User: How does this starting nanobody sit on its target, the ribonuclease VapC from a Desantisbacteria bacterium?

Target: MIVLDTSVIIKWFIEEENTPLAVEFQDVHIKGKEKIVVPELLFYEVVNVLATKTTLAQTEAKEAIDFLFGLELETHSLGFEEFILSLKFSYQYKVTVYDAAYLALAKMLGCKFVTADKKFFEKVKELKNVECLGKN

Starting nanobody: QVQLQESGGGLVQPGGSLRLSCAASGSIFLFSKLGWYRQTPGNQRELVATILGLHSTTYADSLKGRFTISRENAENTVYLQMNSLKPEDTAIYYCKYTVFRADGSKYDYWGQGTQVTVSS

Predicted structure:
């Protein structure tokens, strides 16, 4: 199992730096070699990025959302324990709860977390289960 | 970077059917627009069909009802089912793959083409 955040997954929709590396995670998921796991928050974040941070037309964004759901990512609703852990990480590393939710999910599942957000990674890199896409 | 490989072309009798495939080399399964175009000697490439994402299809008006585009997620492959073929469908068929870039631009990758010949 691997947890990915929006900074990685958005590269499946918009070609940018490290898109080839991000797509490797999609490939292993589709082939059943590795399970990609995300919180429900991921979908809100991707849809918001498509709507507010890209030049996609509404019809194109709708098809991108259809594409995302078609991948059948393993999706988790966070409960009290995950939110308390998210809060702890937020205070400890001075990151938003939105970013910390991905860390909390990965920690609760005992798996790796991969981000493409270098600033976020620098704040949490002492955690041994966190990796940055493009390697640093 | 992306290399597109068309297959499934060949010689067919009028009224026959062919199924073209276009596979991308490498690990690229991006949200994209895929399409088929065809070209006869001395003419520009003309649209045959497109698919955006999984389900949003368009067809050239003259080909409706005879040709079907589809996409298979697991193999990053697009297909063109061609039925009721006519001599005027004789052409080189090209696959096109369009990606969306962060700067708002779009980029096209083209295959090398596959020959379809419908005997008269």
């Amino acid at each position: 199992m691997i947890v990915l955040d929006t900074s990685v997954i958005i590269k499946w929709f918009i070609e940018e730096e490290n898109t080839p590396l991000a797509v490797e995670f999609q490939d292993v998921h589709i082939k059943g070699k590795e399970k990609i796991v995300v919180p429900e928050l991921l979908f809100y974040e991707v849809v918001n990025v498509l709507a507010t941070k890209t030049t996609l037309a509404q019809t194109e964004a709708k098809e991108a959302i259809d594409f995302l759901f078609g991948l059948e990512l393993e999706t988790h609703s966070l409960g009290f324990e995950e939110f308390i852990l998210s809060l702890k990480f937020s205070y400890q590393y001075k990151v938003t709860v939105y970013d910390a939710a991905y860390l909390a999910l990965a920690k609760m599942l005992g798996c790796k977390f991969v981000t493409a957000d270098k600033k976020f990674f620098e704040k949490v890199k002492e955690l041994k289960n966190v990796e940055c896409l493009g390697k640093n | 970077q992306v290399q597109l490989q068309e297959s499934g072309g060949g010689l067919v009798q009028p009224g026959g059917s062919l199924r073209l495939s276009c596979a991308a080399s490498g690990s690229i399964f991006l949200f994209s627009k895929l399409g088929w175009y065809r070209q006869t000697p001395g003419n520009q490439r003309e649209l045959v069909a497109t698919i955006l994402g999984l389900h949003s299809t368009t067809y050239a008006d003259s080909l409706k009802g005879r040709f079907t585009i589809s996409r298979e997620n697991a193999e990053n492959t697009v297909y063109l089912q061609m039925n009721s073929l006519k001599p005027e469908d004789t052409a080189i068929y090209y696959c096109k793959y369009t990606v969306f870039r962060a700067d708002g631009s779009k980029y096209d990758y083209w295959g090398q083409g596959t020959q379809v010949t419908v005997s008269s």

Reply: With each chain numbered sequentially, binder F31 in CDR1 nestles among target F13, E63, A64 and F67. CDR2 lies along the target helix spanning E60 to F67. CDR3 forms backbone hydrogen bonds with target E15 and salt bridges to E15 and E60. These structures, and every change in binding described here, are predictions rather than measurements.

User: What do the substitutions F100I and R101Y do?

Reply: They are predicted to weaken binding greatly. Binder F100 rests against target L56 and E60, and R101 pairs with target E15. The variant has no reliable pose, so losing the ring, the charge or both could be responsible.

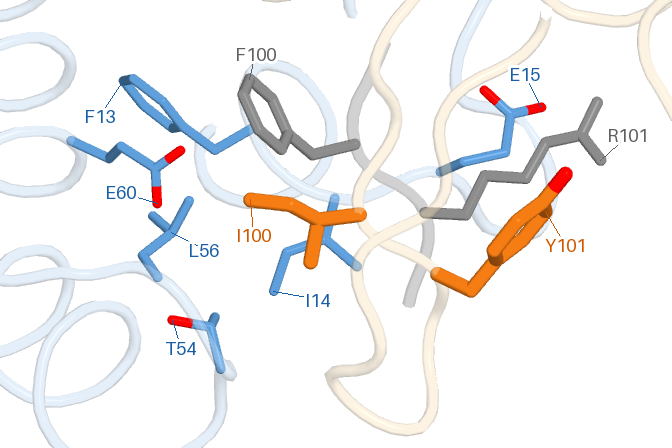
F100I and R101Y, with old side chains gray, new ones orange, and target residues including E15, L56 and E60 blue. Throughout, dashed lines are the polar contacts of just the one model drawn; some don't hold up in repeat predictions, and the text doesn't count them.

User: And S27T with F31L?

Reply: This is a poorer predicted binder than the start. Position 27 only grazes the target either way. Leucine at 31 keeps target F13 and A64 but loses E63, F67 and a backbone hydrogen bond with W12, perhaps because it fills the site less fully.

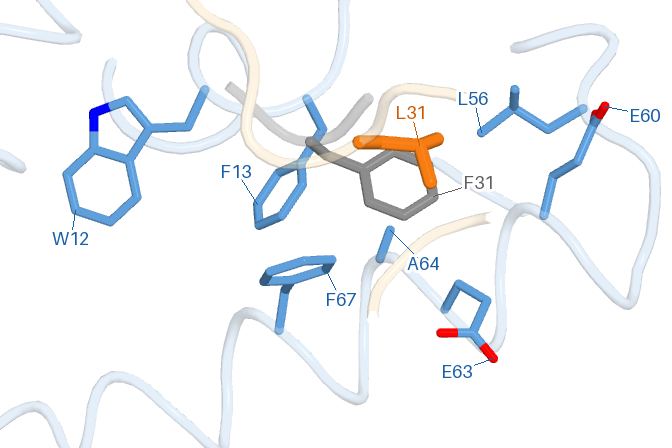
F31L beside target F13, A64 and F67.

User: What about F31P?

Reply: Predicted binding diminishes sharply, and no dependable pose emerges. Proline removes the ring that meets target F13 and F67 and constrains the backbone, either of which could unseat CDR1.

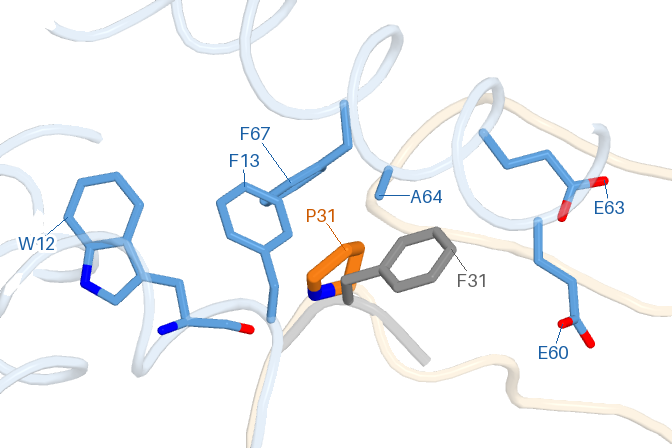
F31P near target W12, F13 and F67.

User: How does F29L with L52N fare?

Reply: It is predicted to strengthen binding and becomes the current lead. The nanobody shifts: position 29 leaves target Q26 and I30 to brush the area around W12 and F13, while position 52 moves from target E60 and E63 to F67. Binder K33 gains a salt bridge to target E63, and binder L54 reaches target G70. Neither substitution can be credited alone.

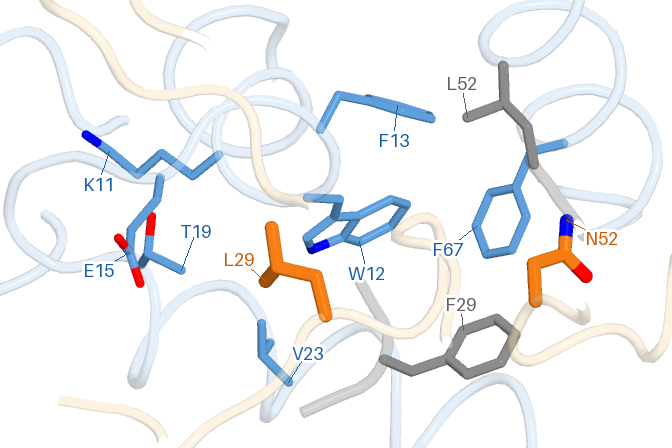
F29L and L52N with target W12, F13 and F67.

User: What if S27T and K33P are added?

Reply: The result is a better predicted binder, so both carry forward. Binder T27 meets target P20, where serine had no lasting contact, while P33 gives up the salt bridge to target E63. That bridge appears dispensable, though either substitution could supply the gain.

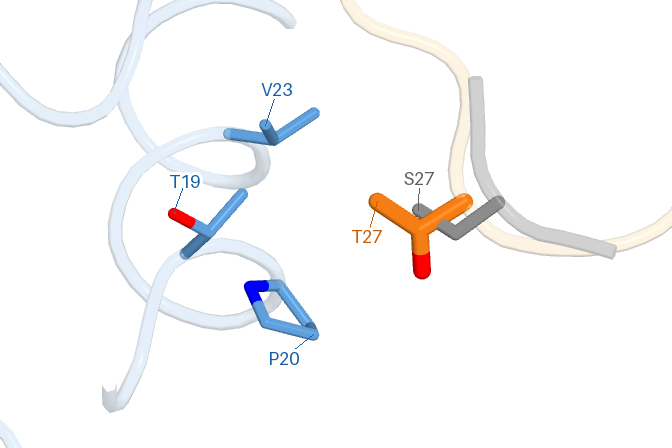
S27T beside target T19, P20 and V23.

User: What does L54V do?

Reply: It is predicted to weaken binding relative to the current lead. Leucine spans target F67, G70 and L71, whereas valine reaches only F67. Despite new contacts elsewhere, the shorter side chain probably covers too little of this hydrophobic patch.

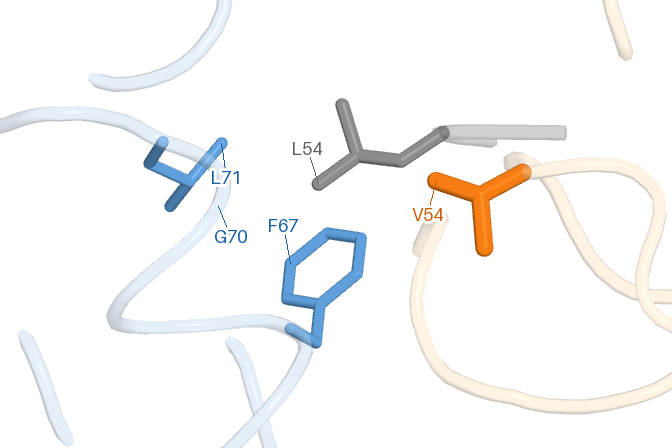
L54V with target F67, G70 and L71.

User: And G53I with L54M?

Reply: That variant is a far poorer predicted binder. Binder I53 leans on target F67, which glycine only skimmed, but M54 loses steady contact with the whole patch. Added bulk at 53 may displace its neighbour, or flexible methionine may settle poorly.

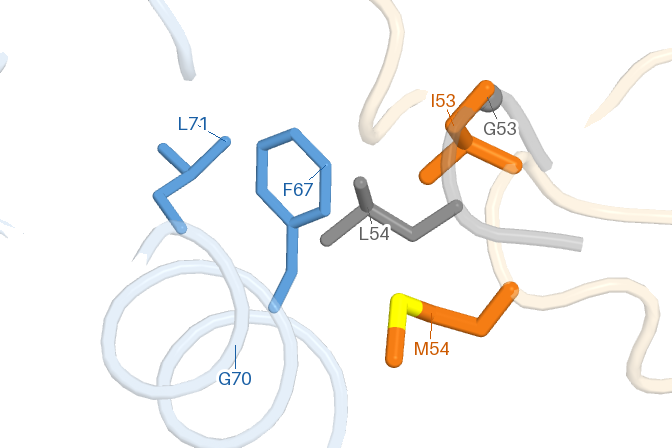
G53I and L54M near target F67, G70 and L71.

User: How about L30I and S105G?

Reply: Together they are predicted to diminish binding. Binder position 30 keeps target F67 and adds Q26, while position 105 has no stable contact before or after. The contacts do not explain the decline.

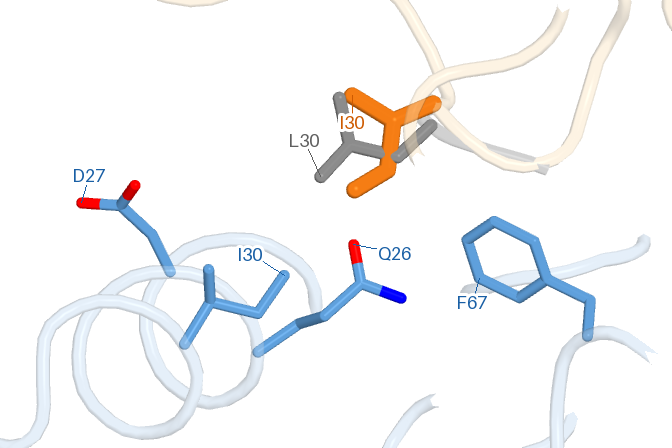
Binder L30I beside target Q26, I30 and F67.

User: What happens with L29D and L54I?

Reply: Predicted binding weakens greatly, leaving no trustworthy pose. In the current lead, binder L29 lies against target W12 and F13, where a charged aspartate would plausibly be costly to bury. Isoleucine's different branching at 54 may also fit the target's F67 patch badly.

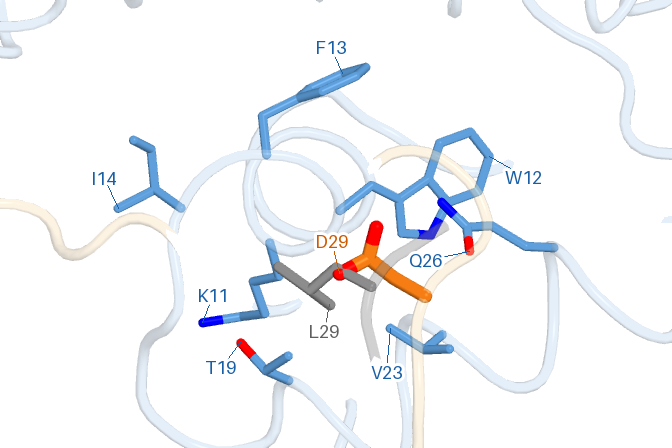
L29D near target W12, F13 and I14.

User: And L54P with K106R?

Reply: This pair makes a poorer predicted binder. Arginine preserves the salt bridge to target E60, while proline keeps target F67 but loses G70 and L71. The resemblance to L54V suggests position 54 is responsible, without isolating it.

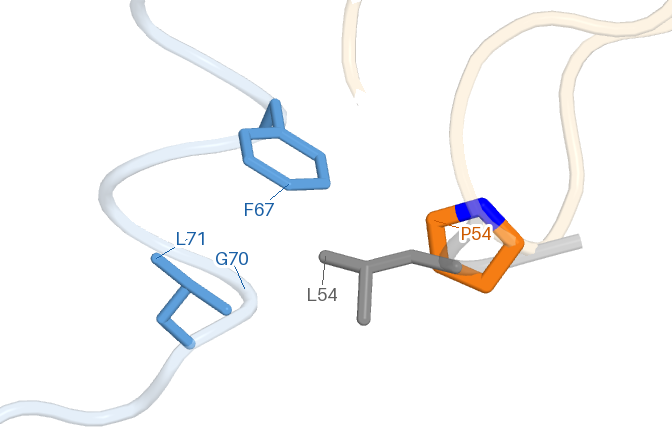
L54P beside target F67, G70 and L71.

User: What comes of F31L with F100W?

Reply: They are predicted to diminish binding substantially. Binder L31 loses target F67, and binder L54 slips off target G70 and L71. Tryptophan at 100 holds the same target partners as phenylalanine, E15, L56 and E60, so its bulk brings no evident benefit.

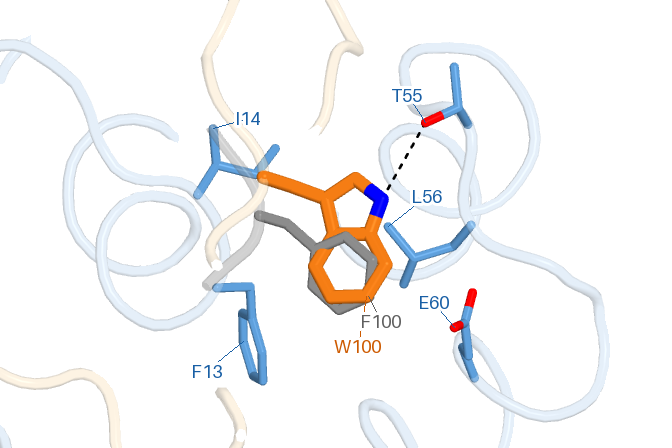
F100W with target T55, L56 and E60.

User: What about F31Y alone?

Reply: It is a much poorer predicted binder. Tyrosine retains target F13, A64 and F67, loses E63, and hydrogen-bonds to the E60 backbone. Burying its hydroxyl may cost more than that bond returns.

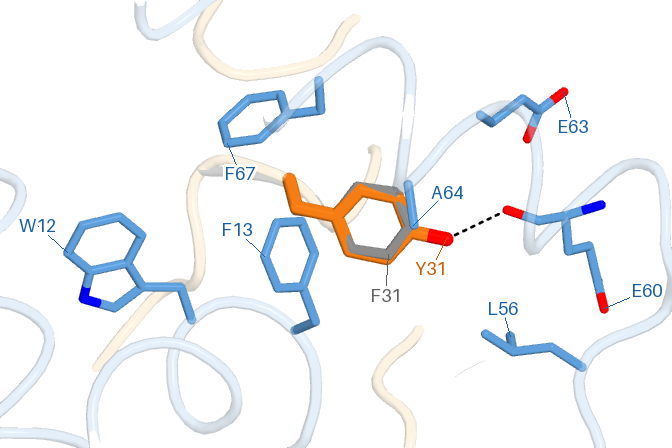
F31Y among target F13, E60, A64 and F67.

User: How does V99I do?

Reply: It is predicted to weaken binding. Either side chain touches target E15, but binder R101 loses its salt bridge to that glutamate. The extra carbon may disturb the pairing.

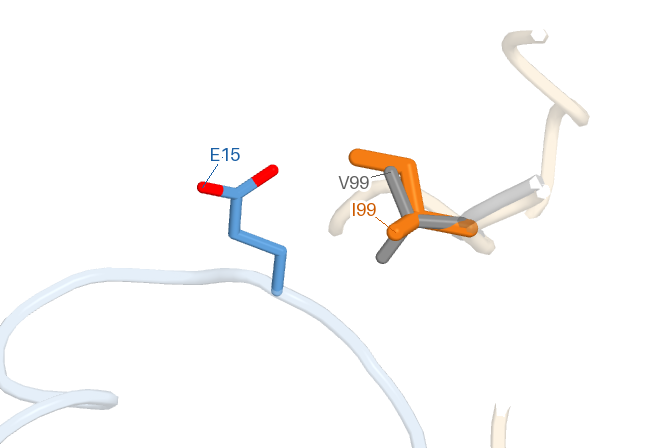
V99I beside target E15.

User: And L29F with F100N?

Reply: Predicted binding diminishes steeply. Binder position 29 trades target W12 and F13 for I14, E15, T19 and V23. The smaller, polar N100 keeps target L56 and the backbone bond to E15 but loses E60. Either change could loosen the fit.

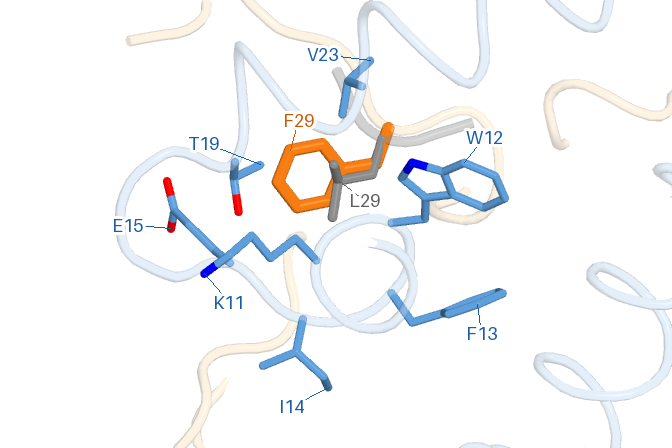
L29F with target W12, F13, T19 and V23.

User: What do F31Y and L54F do together?

Reply: They yield a far poorer predicted binder. Tyrosine again bonds to the target E60 backbone, this time keeping E63, while binder F54 exchanges target G70 for I30. Given F31Y's result alone, the phenylalanine need not be at fault.

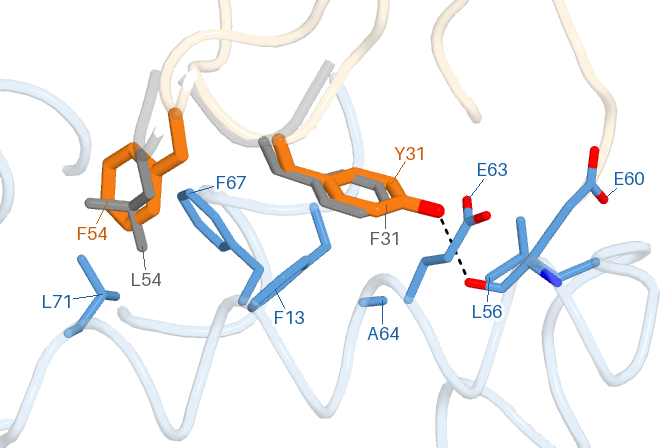
F31Y and L54F near target E60, F67 and L71.

User: What about F31W?

Reply: It is predicted to boost binding and becomes the current lead. Tryptophan keeps target F13, E63, A64 and F67, adds L56, and hydrogen-bonds to the F13 backbone. Binder L29 also gains target I14. The larger ring probably fills the site better, with its NH available as a hydrogen-bond donor.

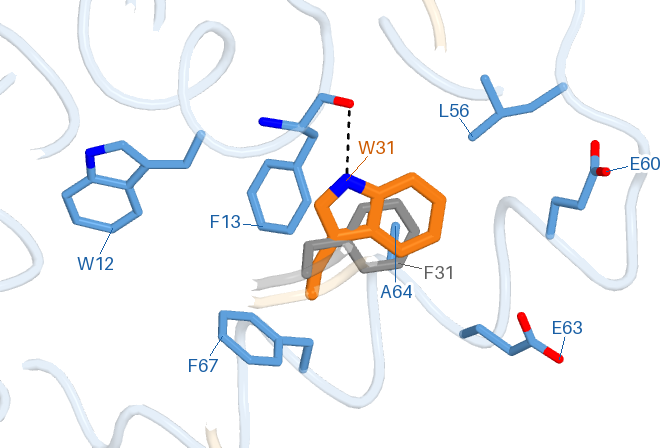
F31W among target F13, L56, A64 and F67.

User: And W31M with F100Q?

Reply: These are predicted to weaken binding severely. Binder M31 loses target L56, E63 and the hydrogen bond to F13. Binder Q100 keeps its backbone bond to target E15 but leaves L56 and E60 for I14. Replacing both rings with flexible chains likely leaves this surface poorly covered.

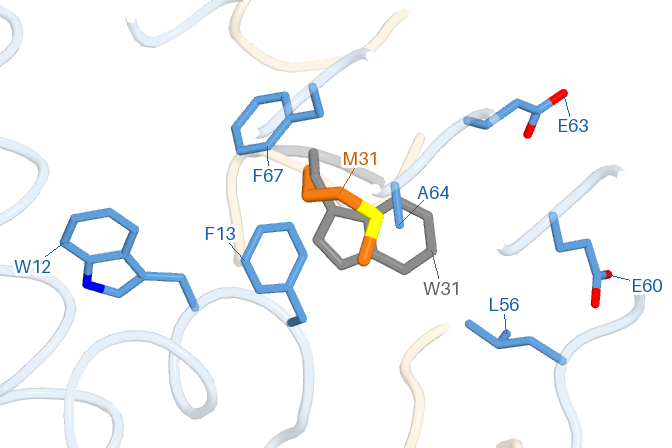
W31M beside target F13, L56 and F67.

User: Which design comes out best, and what does this target want?

Reply: The best carries S27T, F29L, F31W, K33P and L52N. It is a far better predicted binder than the start, with a confidently modelled interface.

Its sequence: QVQLQESGGGLVQPGGSLRLSCAASGTILLWSPLGWYRQTPGNQRELVATINGLHSTTYADSLKGRFTISRENAENTVYLQMNSLKPEDTAIYYCKYTVFRADGSKYDYWGQGTQVTVSS

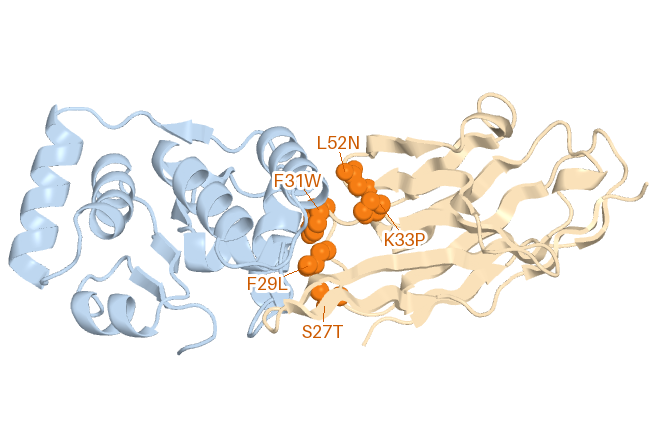
The whole final complex, with the target pale blue, the binder pale orange and side chains differing from the start as orange spheres.

The predictions favor a large aromatic at binder position 31, specifically tryptophan, between target F13, L56 and F67. They favor leucine on either side: at 54 to span target F67, G70 and L71, and, on evidence from paired substitutions, at 29 against target W12 and F13. In CDR3, they favor keeping V99, aromatic F100 against target L56, the backbone bonds to target E15, and positive charges at 101 and 106 facing target E15 and E60.

They disfavor tyrosine or proline at 31, valine at 54 and isoleucine at 99. Less certainly, because these come only in pairs, they also disfavor leucine or methionine at 31, aspartate at 29 and nonaromatic side chains at 100.